# An antibody Fv against a YdhG-like domain

The surface this antibody Fv covers is a stretch of β-strands with neighbouring loops and helices, on a YdhG-like domain-containing protein from Actinomycetes. Aromatic and small polar side chains line the strands, with charged groups among and around them. All structures and outcomes here are predictions from a structural model, plausible but untested by experiment.

Target sequence: MGTVTDYLAAIDDAGRRAALTRVIDLARQVVPDAEEGMGYGMPALRHRGKPLVAVVWAAKHLSVFPFSSAVVDAVAGDLDGFSLSKGTIRFTEDRPVPDAVVARLVRLRADEIEGRR

Starting design: VH: EVKLEESGGGLVQPGGSMKLSCAASGFSFSSYEMDWVRQSPEKGLEWVAEIKTKSKNYATNYAESVKGRFTISRDDSRSVVYLQMNNLKPEDTGIYYCTGYLSDYWGQGTTLTVSS VL: DIVLTQSPASLAVSLGQRATISCRASESLSPQSKFGFNWFQQKAGQPPKFLIYAASNLLSGVPARFSGSGSGTDFSLIIHPVEEDDTAVYFCQQEEENSSTFGGGTKLEIK

Structure prediction before any mutation:
């Protein structure tokens, strides 16, 4: 069992679980060989030994952590109407991060890890 | 530009009633929970009420201090959230803010004074 | 309900120095509850402004001299270096599924 798989399975609310699972599924489509592990104390997908992406639920929101403020900055223009912070994007079940934006932020973070930036 | 604009505050006697409104624009109002938060010198900031989205059946929750006296509601077609306040007490005096968009935006507030 | 106790109630800090504001929760916050732990800044005559969510994540547009940390019961907001524009009252907040609570506030003055 993987850290991310176990985290998602432990979420009781089905809508919350589905929303975070969708982000992880998209991330695996972009980086098929991503491994489950930890990043800064959170269950995370990892790529080449570095944290790739994590998802978190809180009482009032969901978050995507690409572990890079530069990646969040790069996609910010496609995220009008979302709450942004350094290194993270907050969203809700009613307002998910668009699939194309999730795929792009994962690709950008993977490129950073690979040294292509 | 996101804008939240409260109205309806004023002076009221103890036991009276008042209805506050908050007009929202510049964001997808129907997609976000809305809250009322009040502020007084004695108590600071105090969460009052929330109303969830349509997908959560517009569920409401209240601070214990106002439960049974206050009613939050929303009109998604007009992008307005309301707070009906009954049986008002001096302790309800304060500035009432509406908040939304995951608390990223707050209105300017409207002042309620409950005094004899 | 979780009670948040801020300290100090007020402090005065010289320009360019470090300000540390503490917030203590009445119960240990789990990792999930920590993601609903926030800081707000309120300048005179203005509504609160969201600064930090999840104890340490700065909202877009918040200066890097602000930082947050903490877990369990003890949380801190640090401003370093302090600037004149930082004169304000600072509030911590914890959010639960169906309720939230705020700390009592800390007034920061610049000497």
């Amino acid at each position: 069992m993987g850290t991310v798989t176990d985290y998602l399975a432990a979420i009781d609310d089905a809508g919350r679980r589905a929303a975070l699972t969708r982000v992880i599924d998209l991330a695996r489509q972009v980086v098929p060989d991503a491994e489950e592990g930890m990043g800064y104390g959170m269950p995370a997908l990892r790529h080449r030994g570095k944290p790739l992406v994590a998802v978190v639920w809180a009482a009032k929101h969901l978050s995507v952590f690409p572990f890079s403020s530069a990646v969040v900055d790069a996609v910010a223009g496609d995220l009008d109407g979302f709450s942004l912070s350094k290194g993270t994007i907050r969203f809700t079940e009613d307002r998910p991060v668009p699939d194309a934006v999730v795929a792009r932020l994962v690709r950008l973070r993977a490129d950073e890890i690979e040294g292509r930036r | 530009e996101v804008k939240l604009e409260e109205s309806g505050g004023g002076l009221v006697q103890p036991g009276g009633s008042m209805k506050l409104s908050c007009a929202a624009s510049g964001f997808s109002f129907s997609s976000y929970e809305m809250d009322w938060v009040r502020q007084s010198p004695e108590k600071g900031l105090e969460w009052v009420a929330e109303i969830k989205t349509k997908s959560k059946n517009y569920a409401t929750n209240y601070a214990e201090s106002v439960k049974g006296r206050f009613t939050i509601s929303r009109d998604d077609s007009r992008s307005v959230v309301y707070l009906q306040m009954n049986n008002l007490k001096p302790e309800d005096t304060g500035i009432y803010y509406c908040t939304g968009y995951l608390s990223d935006y707050w209105g300017q507030g409207t002042t309620l004074t409950v005094s004899s | 309900d979780i009670v948040l106790t801020q300290s100090p109630a007020s402090l005065a800090v010289s320009l360019g120095q470090r300000a540390t504001i503490s917030c203590r929760a009445s119960e240990s916050l789990s990792p999930q509850s920590k993601f609903g732990f926030n800081w707000f800044q309120q300048k005179a005559g203005q509504p609160p402004k969201f600064l930090i969510y999840a104890a340490s994540n700065l909202l877009s547009g918040v200066p890097a001299r602000f930082s947050g940390s903490g877990s369990g019961t003890d949380f801190s907001l640090i401003i370093h270096p302090v600037e004149e524009d930082d004169t304000a009252v600072y509030f911590c907040q914890q959010e639960e599924e169906n309720s939230s609570t705020f700390g009592g506030g800390t007034k920061l003055e610049i000497k």

Numbering is sequential along each chain, with no antibody scheme applied. Binder residues carry VH or VL, and all others belong to the target.

## The loops at G81 and D94 and the patch around A58

Step 1 makes VH Y32→K and VH S55→R in the starting design. Due to these mutations, the predicted interaction is severely undermined. VH Y32 originally hydrogen-bonds to the G81 backbone, and VH S55 to D94. The mutant cannot be placed reliably on the target, so its contacts are unknown.

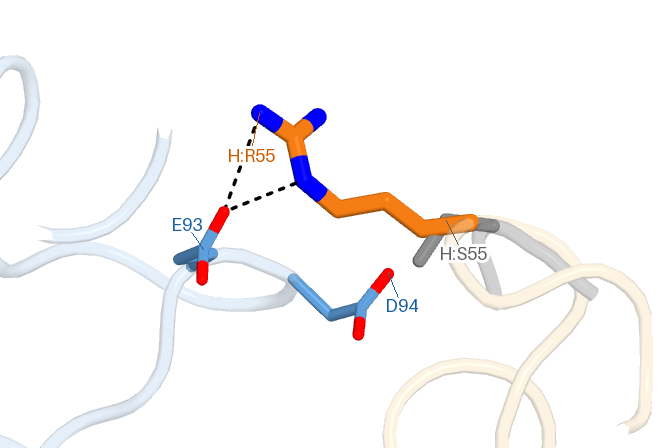
VH S55→R near E93 and D94, with the old side chain gray, the new one orange and target residues blue. In every panel, a dashed line is a polar contact in that particular model; only those that persist from model to model count as bonds in the text.

Step 2 pairs VH S31→N with VL F35→Y. What this does to predicted binding is weaken it. VH N31 rests against D94 as the serine does, but VL Y35 gives up the phenylalanine's packing on M42, V56 and A58. The added hydroxyl may suit this nonpolar patch poorly.

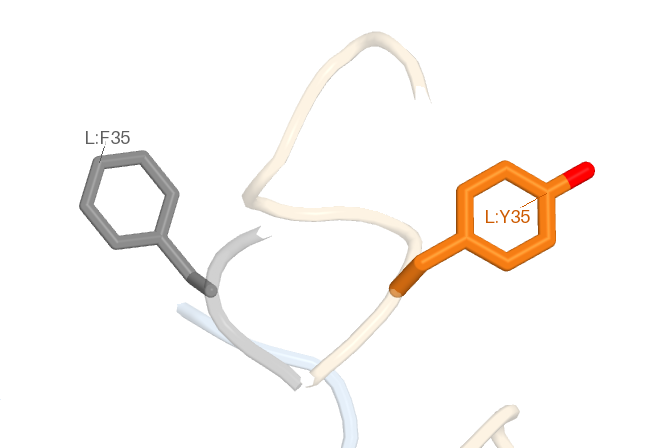
VL F35→Y, with the old binder laid onto the new pose and no target residue near enough to draw.

Step 3 combines VL G36→N, VL L58→N, VL L59→T and VL E97→W. In sum, expected binding moves downward. VL N36 gains contact with A58 and the A59 backbone, while VL position 59 stays peripheral. However, VL N58 loses a backbone hydrogen bond to K86, and VL W97 replaces a salt bridge to R16 with packing. These losses plausibly outweigh the gain.

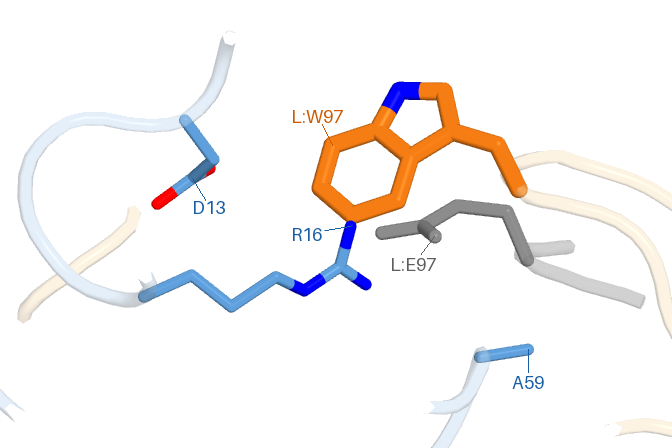
VL E97→W beside D13, R16 and A59.

Step 4 tries VH Y32→T and VL G36→H. With these installed, the Fv is predicted to be a far inferior binder. No trustworthy complex emerges. Removing the tyrosine's bond to G81 could be responsible, as could crowding a histidine against A58.

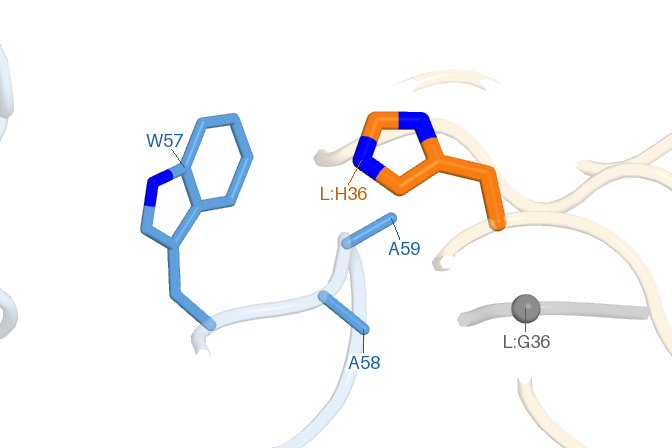
VL G36→H beside W57, A58 and A59.

Step 5 makes VH T53→L and VL N98→T. Due to this pair, the modelled interaction is undermined. VH L53 still touches D94 but has no hydroxyl to bond with it, and VL T98 loses a marginal contact with K60. The starting design remains the running best.

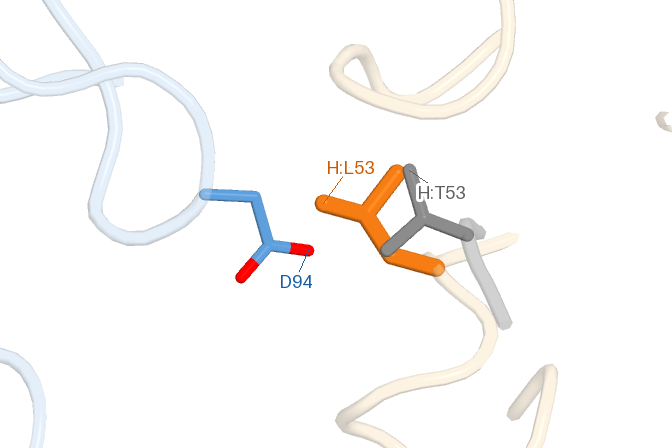
VH T53→L next to D94.

## The VL loops and the strand face

Step 6 introduces VL P31→F, VL G36→D, VL N57→Q and VL E96→S. What they do to computed binding is strengthen it. VL F31 reaches M42 and P43, nonpolar partners well suited to a ring, where proline has no stable contact. VL D36 lies against A58 and A59 and hydrogen-bonds to the A59 backbone. The longer VL Q57 settles onto F65 and T88, while VL position 96 stays marginal. The added packing probably helps, though no single mutation can take the credit. All four are carried forward.

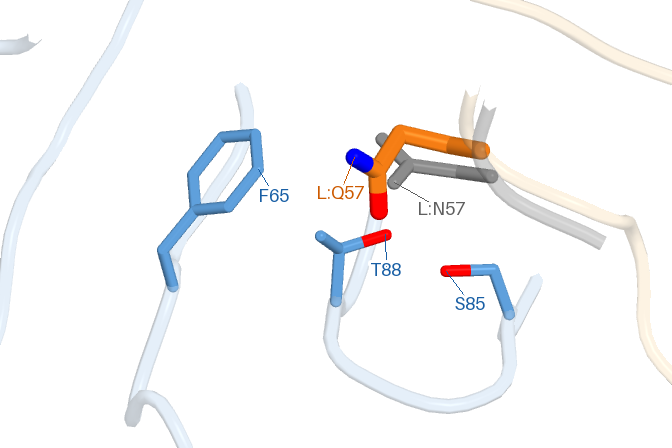
VL N57→Q with F65, S85 and T88.

Step 7 makes VL D36→K and VL E97→D. The direction for predicted binding is downward. VL D97 keeps the salt bridge to R16. VL K36 leans on W57 and A58 but loses the bond to A59, and its positive charge may be unwelcome near K60.

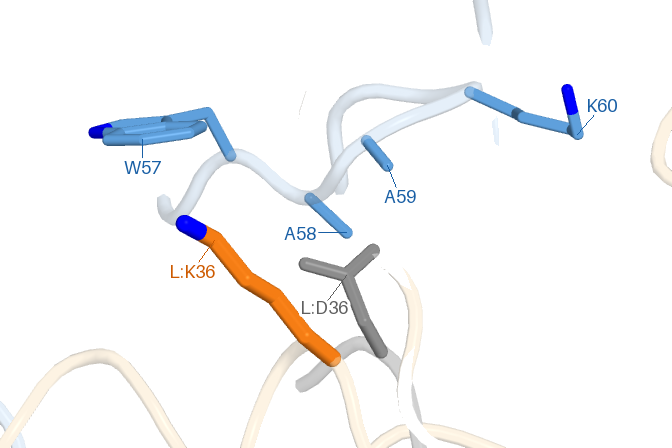
VL D36→K among W57, A58, A59 and K60.

Step 8 tries VL Q57→D and VL L58→Y. With both in place, the Fv is expected to bind less well than the running best. VL D57 no longer reaches F65 and T88. VL Y58 finds Y40, away from the leucine's place near S85 and K86, and the backbone bond between VL S60 and L84 disappears. This suggests that the loop sits differently on the target.

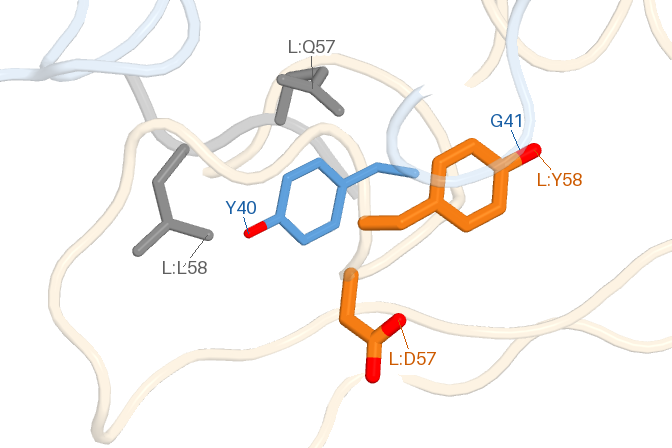
VL L58→Y and VL Q57→D with Y40 and G41, the old binder laid onto the new pose.

Step 9 makes VL Y53→W and VL S96→T. Due to these mutations, the predicted interaction is reinforced. The framework tyrosine contacts S85 and R90 and hydrogen-bonds to T88. Tryptophan spreads across H61, S63, F65, T88 and R90 and hydrogen-bonds to S85. Since VL T96 only grazes A59, the broader ring is the likelier cause. Both mutations join the running best.

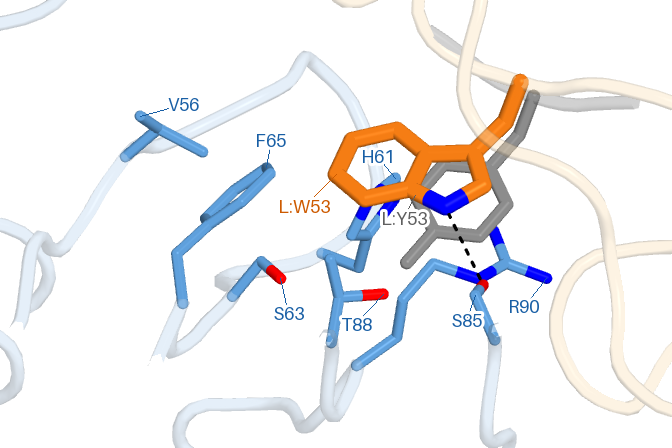
VL Y53→W with H61, S63, F65, S85, T88 and R90.

## The VH contacts and the VL side of the interface

Step 10 combines VH Y32→Q, VH K56→Y, VL D36→E and VL L58→Y. Their effect on predicted binding is to weaken it greatly, leaving no dependable pose to inspect. In the running best, VH Y32 bonds to G81, VH K56 forms salt bridges with D13 and E93, VL D36 bonds to A59, and VL L58 pairs with the K86 backbone. Disturbing any of these could contribute.

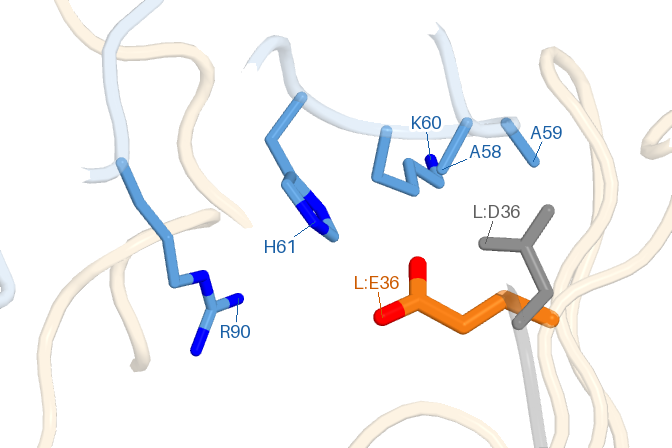
VL D36→E near A58, A59, K60, H61 and R90.

Step 11 pairs VH S55→K with VL W53→L. In sum, modelled binding goes down. VH K55 touches D94 without the serine's hydrogen bond, and VL L53 retains only R90 among the tryptophan's partners. Leucine is probably too small to span the strands.

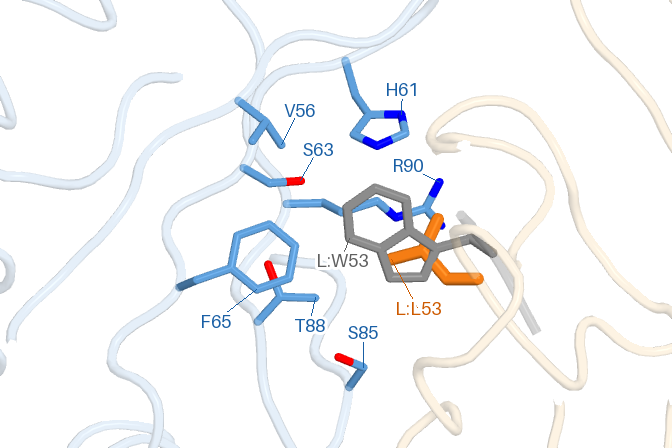
VL W53→L with H61, S63, F65, S85, T88 and R90.

Step 12 makes VH Y101→G and VL T96→S. With these installed, the Fv is predicted to be a superior binder, and it becomes the running best. Glycine gives up the tyrosine's packing on G81, F82 and S83, along with its bonds to the target backbone, while VL S96 remains marginal. Elsewhere, VH Y32 shifts from T92 to R95, VH L102 picks up T92, and VL E97 meets A59. Removing the ring may let its neighbours settle, but the contacts do not clearly explain the gain.

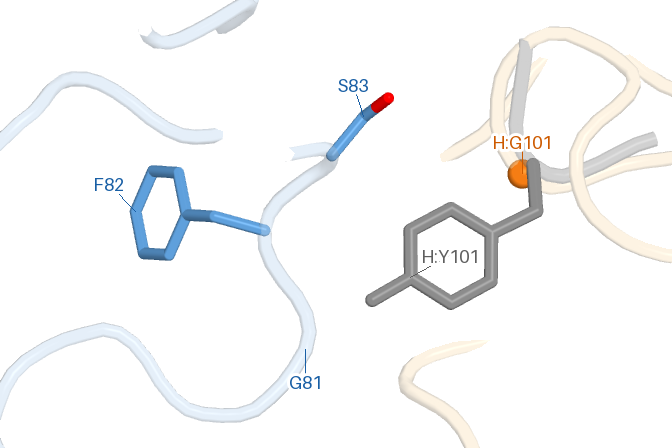
VH Y101→G beside G81, F82 and S83.

Step 13 tries VL Q32→N and VL D36→G. Under these mutations, the computed interaction is essentially undisturbed. VL N32 keeps a hydrogen bond to Y7 and packs against Y7 and W57, but loses the glutamine's bonds to W57. VL G36 loses the bond to A59, which therefore seems dispensable here, perhaps offset by new packing elsewhere on Y7 and R95. Neither mutation is kept.

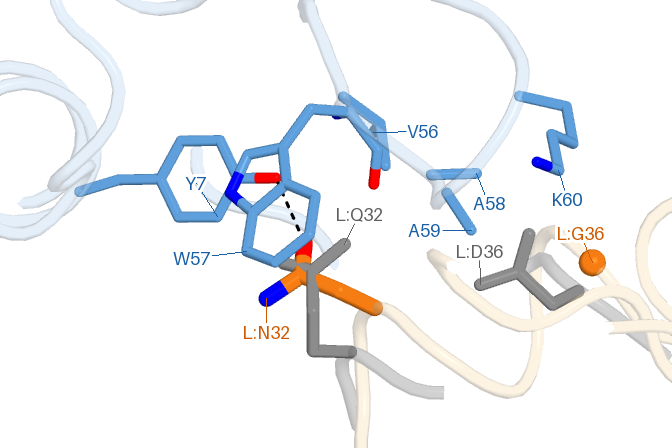
VL Q32→N and VL D36→G with Y7, W57, A58 and A59.

Step 14 combines VH T53→K, VL F31→L, VL W53→T and VL E97→W. What they do to expected binding is weaken it. VH K53 trades a hydrogen bond to D94 for a salt bridge. Meanwhile, VL L31 loses M42 and P43, VL T53 keeps only R90, and VL W97 touches R16 without pairing charges. The new salt bridge apparently cannot repay these losses.

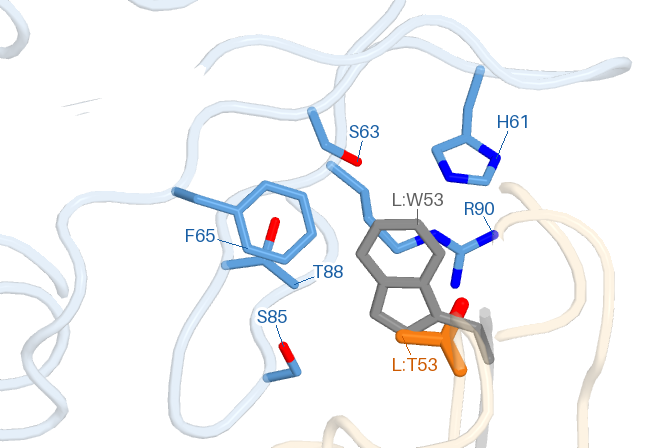
VL W53→T with H61, S63, F65, S85, T88 and R90.

## The whole interface

The overall best is the design from step 12, predicted to bind far better than the start. It carries VH Y101→G, VL P31→F, VL G36→D, VL Y53→W, VL N57→Q and VL E96→S.

Final design: VH: EVKLEESGGGLVQPGGSMKLSCAASGFSFSSYEMDWVRQSPEKGLEWVAEIKTKSKNYATNYAESVKGRFTISRDDSRSVVYLQMNNLKPEDTGIYYCTGGLSDYWGQGTTLTVSS VL: DIVLTQSPASLAVSLGQRATISCRASESLSFQSKFDFNWFQQKAGQPPKFLIWAASQLLSGVPARFSGSGSGTDFSLIIHPVEEDDTAVYFCQQESENSSTFGGGTKLEIK

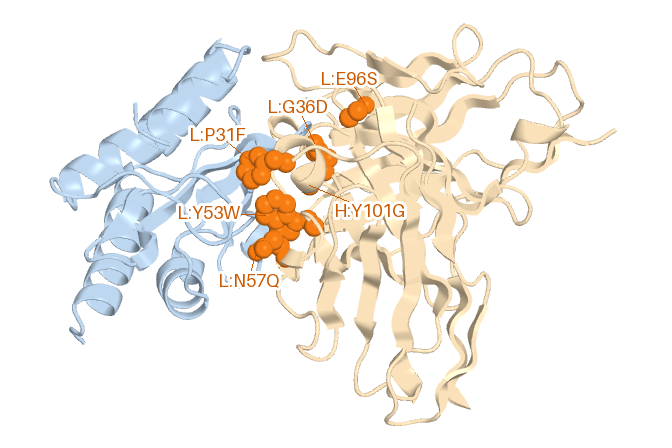
The final complex, with the target pale blue, the binder pale orange and side chains that differ from the start as orange spheres.

Because mutations always come in groups, preferences at single positions are inferences. The predictions favor aromatic packing from VL: tryptophan at VL 53 across the strand face, and phenylalanine at VL 31 on M42 and P43 and at VL 35 on V56. Glutamine at VL 57 adds reach to F65.

Around this packing, they favor keeping matched polar groups. VH Y32 bonds to G81, the hydroxyls of VH T53 and VH S55 meet D94, and VH K56 pairs with E93. Acidic side chains answer the target's positive charges: VH E33 and VH E50 at K60, VL E97 at R16, and VH D104 at R90, where VH L102 also packs. Glycine can serve at VH 101, and either aspartate or glycine at VL 36.

The predictions argue against small side chains at VL 53, tyrosine at VL 35, lysine at VL 36, long basic residues at VH 55, and replacing VL L58 or VL E97. Above all, they favor leaving VH Y32 alone, since every design that replaces it is predicted to bind far worse.